# Swapping residues in a nanobody against RusA

The target is the crossover junction endodeoxyribonuclease RusA: MILELPYPPSVNTYWRANGKRRFISKEGVLFKTAVQAICFRDKVGSFGDARLSVNIYIHPRSRRIFDLDNCLKAILDALMSAGVYDDDSQIDMLSIARSTPKPGGSAVVTISEYGTKG

The starting nanobody, numbered sequentially along its chain: QVQLQESGGGLVQPGGSLRLSCAASGRTLDNYNRSWFRQAPGKEREFVATAVDLYGKSFYADSVQGRFTVSRDNAKNTVYLQMNSLKPEDTAVYYCAIWDVNSRRGEYDYWGQGTQVTVSS

Structure prediction before any mutation:
């Protein structure tokens, strides 16, 4: 399964705090909503509780240097909330890489069942 | 709790236009988004459109891309679906739906009652 998602918010802006409470930021809400809409548009099914391999290519908005792992939390959280899988603990193989910049940026996510090897 | 009310459905000839409205009331709503779905007799409910203001993008089913436009009036807590160049295959009950982004069920949590759109000569 291959999904093209909007550019994710950074983990540093994904959560907001109000006193001791944490909640999703506005950007986080909009990102999750977009991912949900894409999953329904493309009729993306659920892997349920299967063991998963997840590969992510990030198309940055510019050539500016950024930490790849800052993009990861929003993507995995949005896919789980959209019901693509039940829990991110199902992921046995995970890779994330930079790709070429694109206007507006994007994330290309490939998900498949992971075998029992290893 | 959120309640949704659709309006603007009706009977229209092929090539015609309709604008649907979805007004929301109750708890509001940074954690919610509205999407349009439709269900024709004997078919599964299908996604139509959502108006997400993430980098200025909205998302549409391929079958309606270029003919339907979603817009919002945040002051009225209302979302619109402008349907142009209507075809008989657009005949369906149209539903407005919201999901709670904090849910982990991958389902829309709140649905309106629906409004009938009939495209017929």
């Amino acid at each position: 399964m291959i999904l093209e998602l909007p550019y994710p918010p950074s983990v540093n802006t994904y959560w907001r705090a109000n006193g001791k409470r944490r909640f999703i930021s506005k950007e986080g809400v909009l990102f999750k909503t977009a991912v949900q809409a894409i999953c329904f548009r493309d009729k993306v099914g659920s892997f349920g509780d299967a063991r998963l391999s997840v590969n992510i290519y990030i198309h940055p908005r510019s050539r500016r240097i950024f930490d790849l792992d800052n993009c990861l939390k929003a993507i995995l959280d949005a896919l789980m909330s959209a019901g693509v899988y039940d829990d991110d603990s199902q992921i046995d193989m995970l890779s994330i890489a930079r790709s070429t910049p694109k206007p507006g940026g994007s994330a290309v996510v490939t998900i498949s069942e992971y075998g029992t090897k290893g | 709790q959120v309640q949704l009310q659709e309006s603007g459905g009706g009977l229209v000839q092929p090539g015609g236009s309709l604008r649907l409205s979805c007004a929301a009331s109750g708890r509001t709503l940074d954690n919610y988004n509205r999407s349009w779905f439709r269900q024709a007799p004997g078919k599964e409910r299908e996604f139509v459109a959502t108006a997400v203001d993430l980098y200025g993008k909205s998302f549409y089913a391929d079958s309606v891309q270029g003919r339907f436009t979603v817009s919002r009036d945040n002051a009225k807590n209302t979302v619109y679906l402008q349907m142009n160049s209507l075809k008989p295959e657009d005949t369906a009950v149209y539903y407005c739906a919201i999901w709670d982004v904090n849910s982990r069920r991958g389902e829309y949590d709140y649905w309106g009652q629906g409004t009938q759109v009939t495209v017929s000569s």

All structures and outcomes here are computational predictions of the interface, not lab measurements.

## 1. N31M

The calculation is indifferent to this CDR1 swap, so the starting design remains the current lead. Neither asparagine nor methionine holds a steady contact with RusA. The binder's R104 loses its salt bridge to target D77 and its V101 stops packing on target K32, at no evident cost.

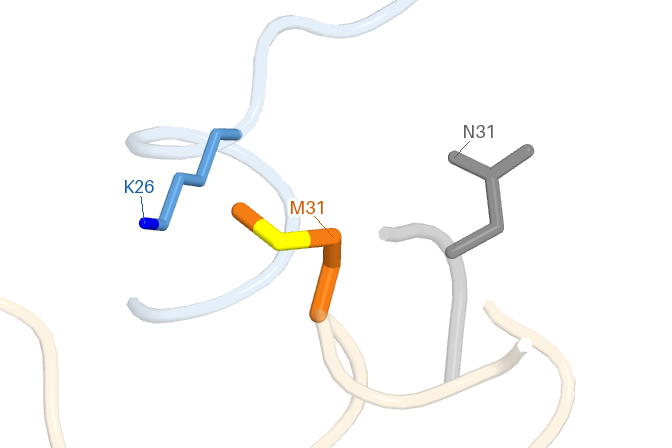
N31M near target K26, with the old binder overlaid on the new pose, the old side chain gray, the new one orange and target residues blue. Each close-up shows one of several predicted models, with close polar atoms joined by dashes; the discussion ignores those that don't recur across predictions.

## 2. L54W and Y108W

This mutant ranks lower and is dropped. In CDR2, W54 keeps leucine's packing on target P6, L30 and F31 and adds P9 and E27. In CDR3, W108 sits on target Q36 and F40 as tyrosine did. However, the binder's Y55 loses its hydrogen bond to the target Y7 backbone, and the R104 salt bridge disappears. The added bulk may disturb the fit, though neither swap can be blamed individually.

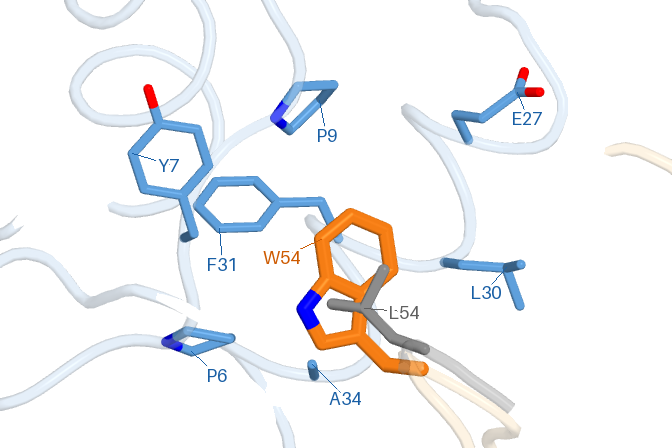
L54W among target P6, P9, E27, L30 and F31.

## 3. R104Y and G106R

These CDR3 swaps bring a predicted gain, and both enter the current lead. Y104 trades arginine's salt bridge for hydrogen bonds to target K32 and D77, plus packing on D77, M80 and S81.

Glycine 106 offered only a backbone hydrogen bond to target S81. R106 bonds through its backbone to target Q36, packs on F40 and hydrogen-bonds to the backbone of V44, G45 and A82. Arginine suits such a site because its long side chain ends in several donors that can meet carbonyl oxygens. This mutant alone cannot divide the credit.

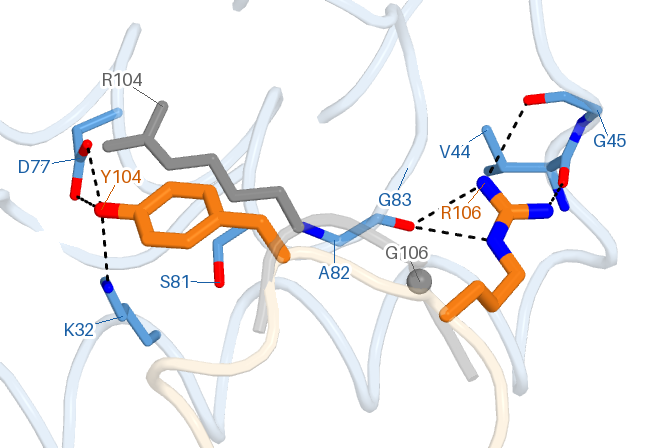
R104Y and G106R with target K32, V44, G45, D77, S81 and A82.

## 4. L54N and Y104E

The pair is predicted to be very damaging and is discarded. Polar N54 gives up leucine's contacts with the hydrophobic patch at target P6, L30 and F31. E104 loses both of tyrosine's hydrogen bonds and only grazes target M80 and S81. Its negative charge is also a plausible mismatch for nearby target D77, but the two swaps are not separated here.

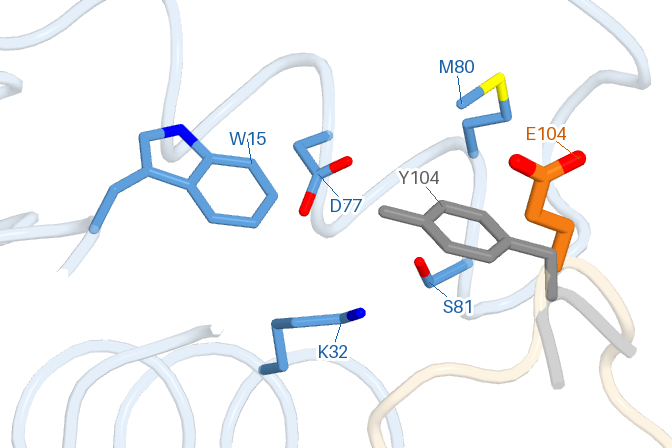
Y104E near target K32, D77, M80 and S81.

## 5. F59Y

This CDR2 swap is favored by the calculation and joins the current lead. Both rings pack on the target helix at A34, A37 and I38, and the added hydroxyl makes no new steady bond. The contacts leave the gain unexplained.

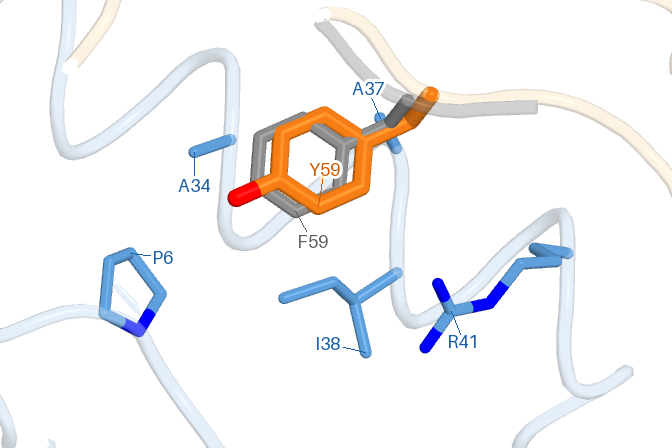
F59Y beside target A34, A37 and I38.

## 6. Y104A and Y108T

The result is a large predicted loss, and the current lead stands. A104 keeps none of tyrosine's contacts around target D77. T108 gives up the hydrogen bond to target Q36 and the packing on Q36 and F40. The binder's L54 also slips off target P6 and F31, suggesting that removing both CDR3 rings unsettles the wider interface.

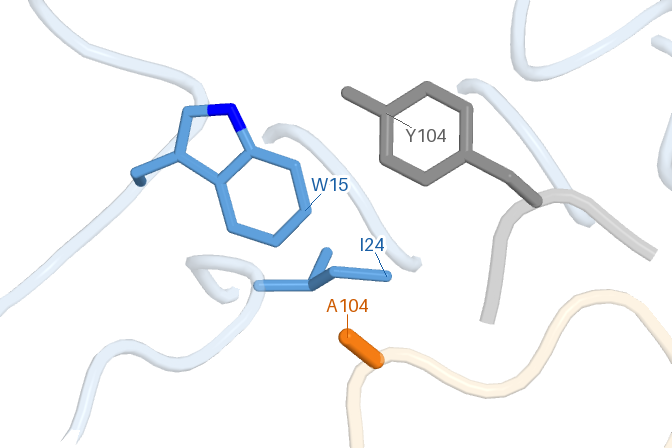
Y104A with target W15 and I24, the old binder overlaid on the new pose.

## 7. Y108G

This mutant ranks lower and is not kept. Without a side chain, position 108 loses its hold on target Q36 and F40. The binder's R106 also leaves target F40, and its V101 leaves target I24. The tyrosine probably both covers the helix and helps arrange the rest of CDR3.

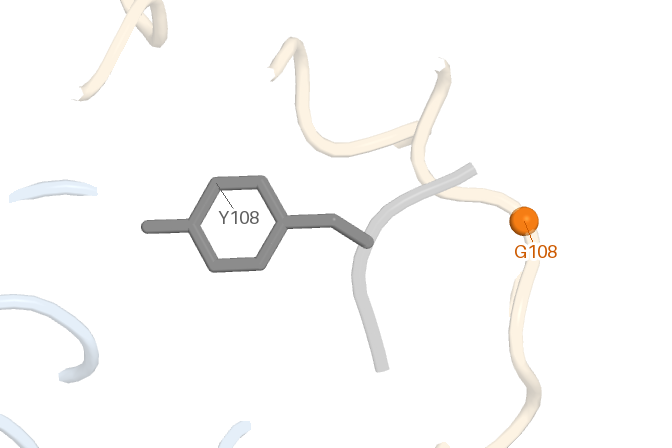
Y108G with the old binder overlaid on the new pose and no target residue close enough to draw.

## 8. Y104G

The calculation strongly disfavors this swap, so tyrosine stays. Glycine loses the bonds to target K32 and D77 and the packing on D77, M80 and S81. The binder's V101 also drops its backbone bond to target S81. This single swap shows that Y104 matters in its own right, although glycine's flexibility may add to the damage.

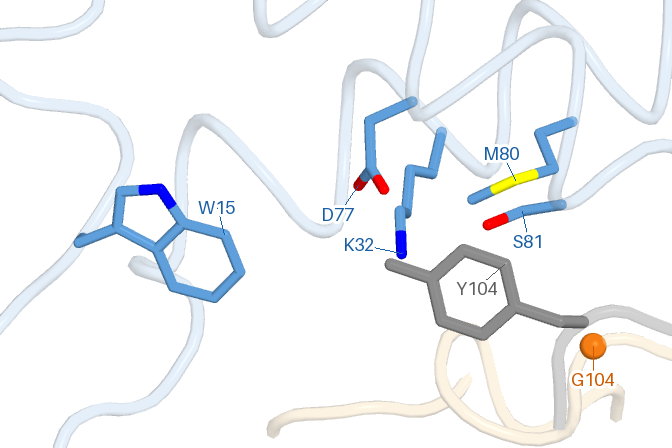
Y104G near target K32, D77, M80 and S81.

## 9. D30G and N33H

These CDR1 swaps give a predicted loss and are set aside. G30 gives up only a glancing contact with target V29, while H33 packs on target T33 as asparagine did. Further away, the binder's V101 comes off target I24 and K32, and its Y55 loses a hydrogen bond to target R61. A looser loop or a crowding histidine could each be responsible.

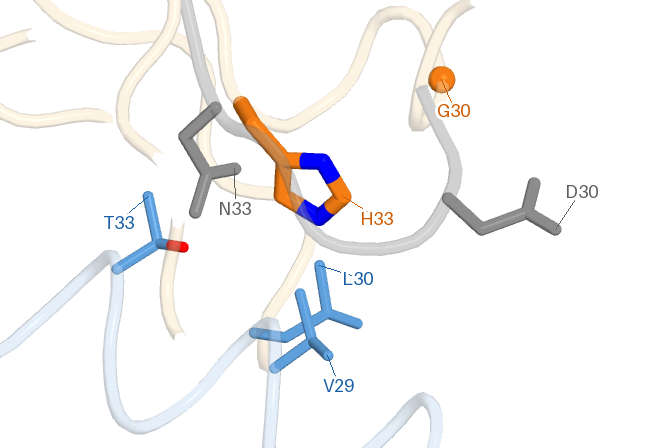
D30G and N33H beside target V29, L30 and T33.

## 10. R106Y

The mutant ranks far lower, leaving the current lead unchanged. Tyrosine packs on target A82 and G83 but replaces neither arginine's bonds to the V44 and A82 backbone nor its packing on F40. The binder's V101 and Y104 each lose a hydrogen bond too. A stiff ring with one hydroxyl seems a poor substitute for arginine's flexible reach and multiple donors.

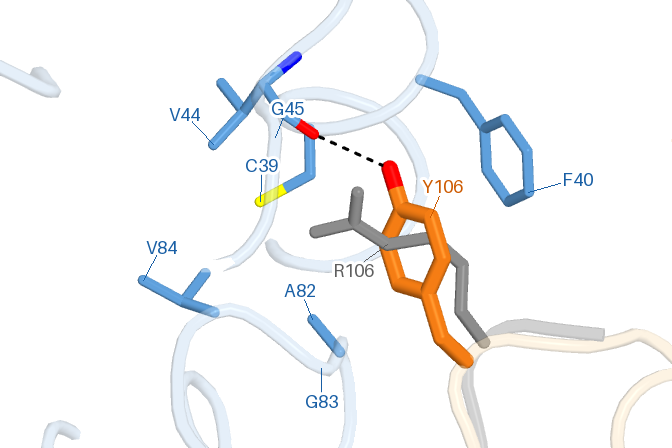
R106Y among target F40, V44, A82 and G83.

## 11. D30Y and L54A

Together these swaps are predicted to be tolerated, with no gain, and neither is adopted. Y30 improves on aspartate's light touch by packing on target V29 and bonding to the I24 backbone. A54 abandons target P6, L30 and F31, while the binder's Y55 loses several contacts and its V52 picks up target L30. Gains may offset losses, or both positions may matter little.

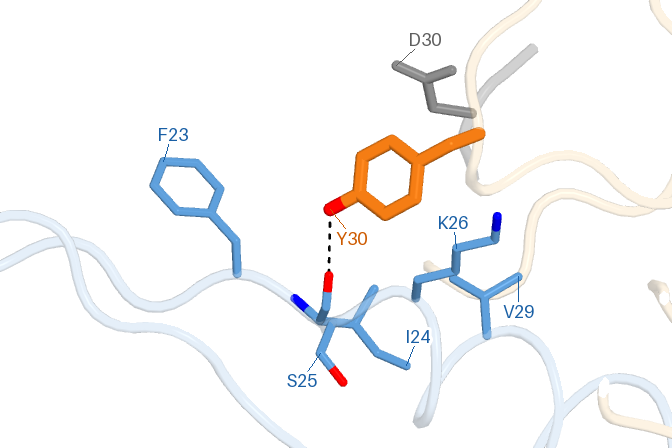
D30Y near target I24, K26 and V29.

## 12. Y104K

A large predicted loss rules this swap out. Lysine might be expected to pair with target D77, yet it merely brushes M80 and loses both of tyrosine's hydrogen bonds. Positive charge is evidently not enough. The site appears to prefer a ring that packs while holding a hydroxyl near target K32 and D77.

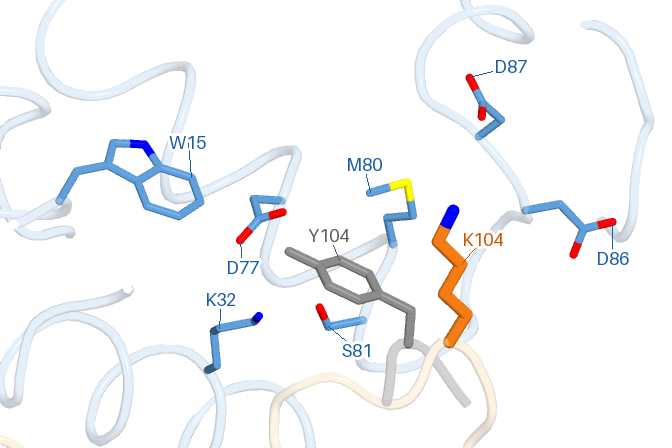
Y104K near target K32, D77, M80 and S81.

## 13. N33S

This CDR1 swap is predicted to be advantageous and becomes part of the current lead. Serine packs on target T33 just as asparagine did, and a few contacts elsewhere vanish, including binder W99 on target K32. The contacts do not explain the gain. A smaller residue may fit more easily against the helix, which would agree with the lower rank of the H33 double mutant.

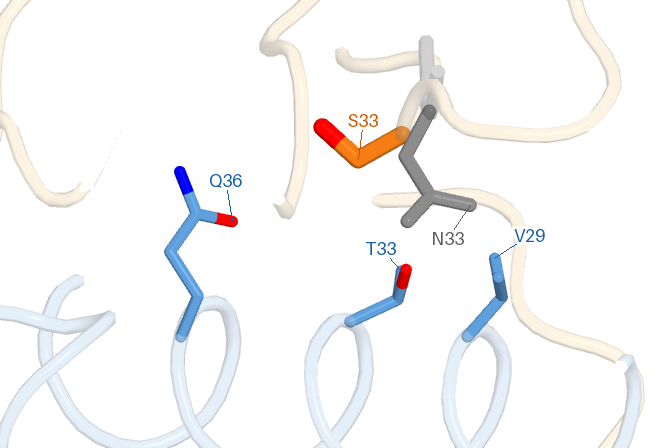
N33S beside target V29, T33 and Q36.

## 14. R106I

Isoleucine is heavily disfavored by the calculation and is not retained. In the current lead, R106 hydrogen-bonds to the backbone of target V44, G45, A82 and G83. I106 packs on target S81 and A82, but its side chain has no donors. As with R106Y, the binder's V101 and Y104 also lose hydrogen bonds, so hydrophobic bulk here may displace the neighboring loop.

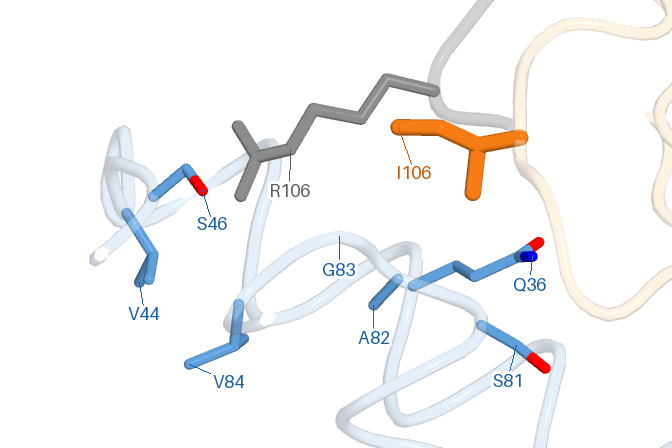
R106I among target V44, S81, A82 and G83.

## 15. W99T

This CDR3 swap is predicted to be severely damaging, and tryptophan stays. Its broad ring spans target Q36 and S81, which lie on separate helices, whereas threonine hardly reaches Q36. The binder's S33 gains a hydrogen bond to target Q36, but that apparently cannot make up for the lost packing.

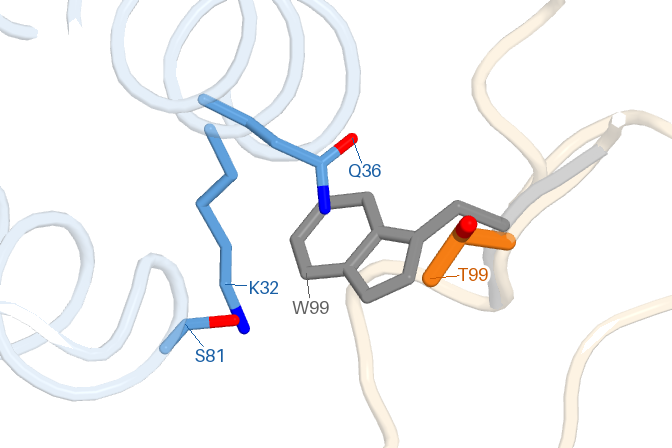
W99T near target K32, Q36 and S81.

## 16. V101F

This mutant ranks far below the current lead and is dropped. F101 keeps valine's packing on target I24 and V29 and its backbone bond to K32, but loses the packing on K32 and the backbone bond to S81. The binder's Y104 and Y108 also lose their bonds to target K32 and Q36, respectively. Despite some new contacts elsewhere in CDR3, the ring probably takes up more room than this spot allows.

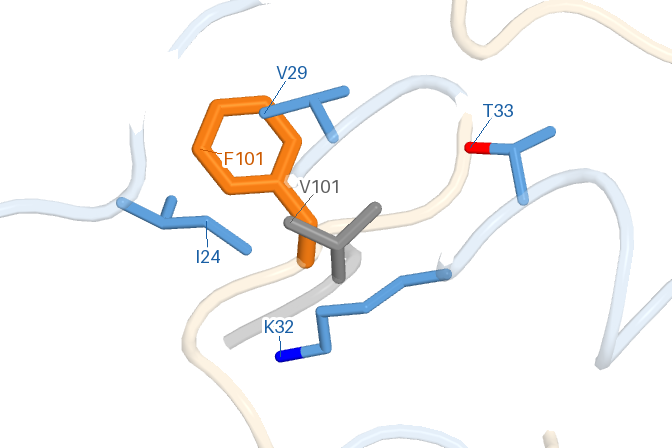
V101F among target I24, V29, K32 and T33.

## 17. R106N

The swap gives a predicted loss, milder than with tyrosine or isoleucine, and arginine stays. Asparagine still packs on target G83 but seems too short to reproduce arginine's bonds to the target backbone. The rest of the interface holds, which may explain the smaller penalty.

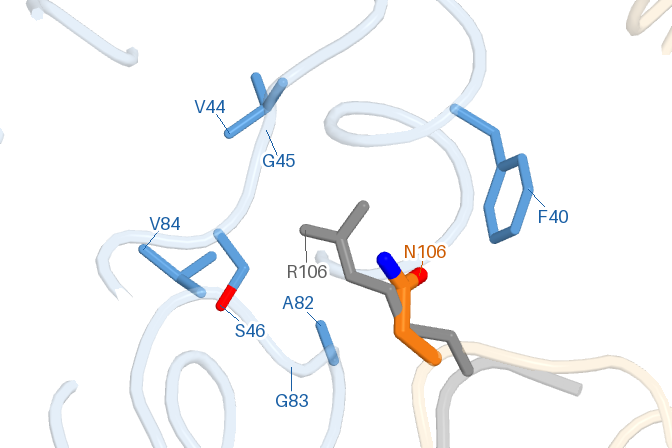
R106N near target V44, G45, A82 and G83.

## 18. Y55W

This CDR2 swap is predicted to be neutral and is not carried forward. Tyrosine packs on target P6 and Y7 and bonds to the Y7 backbone, while tryptophan makes no steady contact. Losing all this without a penalty suggests that the target's N-terminal loop contributes little.

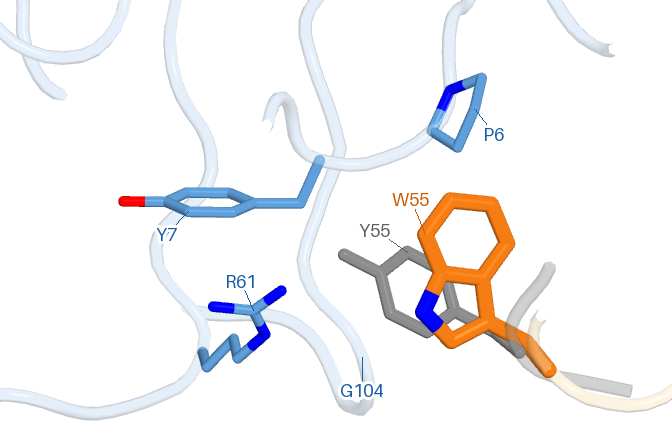
Y55W near target P6, Y7 and R61.

## 19. L54I

The mutant ranks about level with the current lead, which stays in place. Isoleucine keeps target L30 but lets go of P6 and F31, and the binder's Y55 comes away from target Y7. Like Y55W, this points to a forgiving edge of the interface.

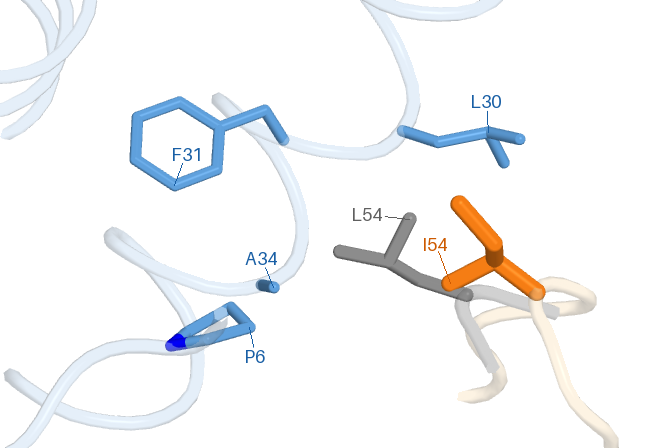
L54I beside target P6, L30 and F31.

## What RusA wants from a binder

The best design carries N33S, F59Y, R104Y and G106R. It ranks far above the start, and its interface is predicted with confidence.

Its sequence is: QVQLQESGGGLVQPGGSLRLSCAASGRTLDNYSRSWFRQAPGKEREFVATAVDLYGKSYYADSVQGRFTVSRDNAKNTVYLQMNSLKPEDTAVYYCAIWDVNSYRREYDYWGQGTQVTVSS

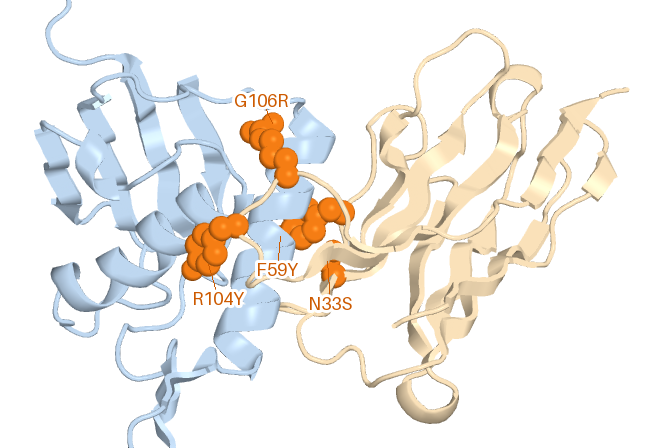
The final complex, with the target pale blue, the binder pale orange and the side chains that differ from the start as orange spheres.

The predictions favor an interface carried by the binder's CDR3. Position 104 does best with tyrosine, which combines packing with hydrogen bonds to target K32 and D77. Position 106 does best with arginine, which reaches the target backbone at V44, G45, A82 and G83. A broad tryptophan at 99 spans target Q36 and S81, a compact valine at 101 fits against I24, V29 and K32, and tyrosine at 108 covers Q36 and F40.

Along the target helix from V29 to R41, the calculation prefers a small serine at binder position 33 and tyrosine at 59, for reasons the contacts leave open. The binder's F37, F47, T50 and V52 also pack along this helix, but were never varied. Binder positions 31, 54 and 55 look more permissive.

The predictions argue against removing the rings at 99, 104 or 108, putting a large ring at 101, or relying on charge alone at 104. At 106, they disfavor both hydrophobic replacements and a short polar one.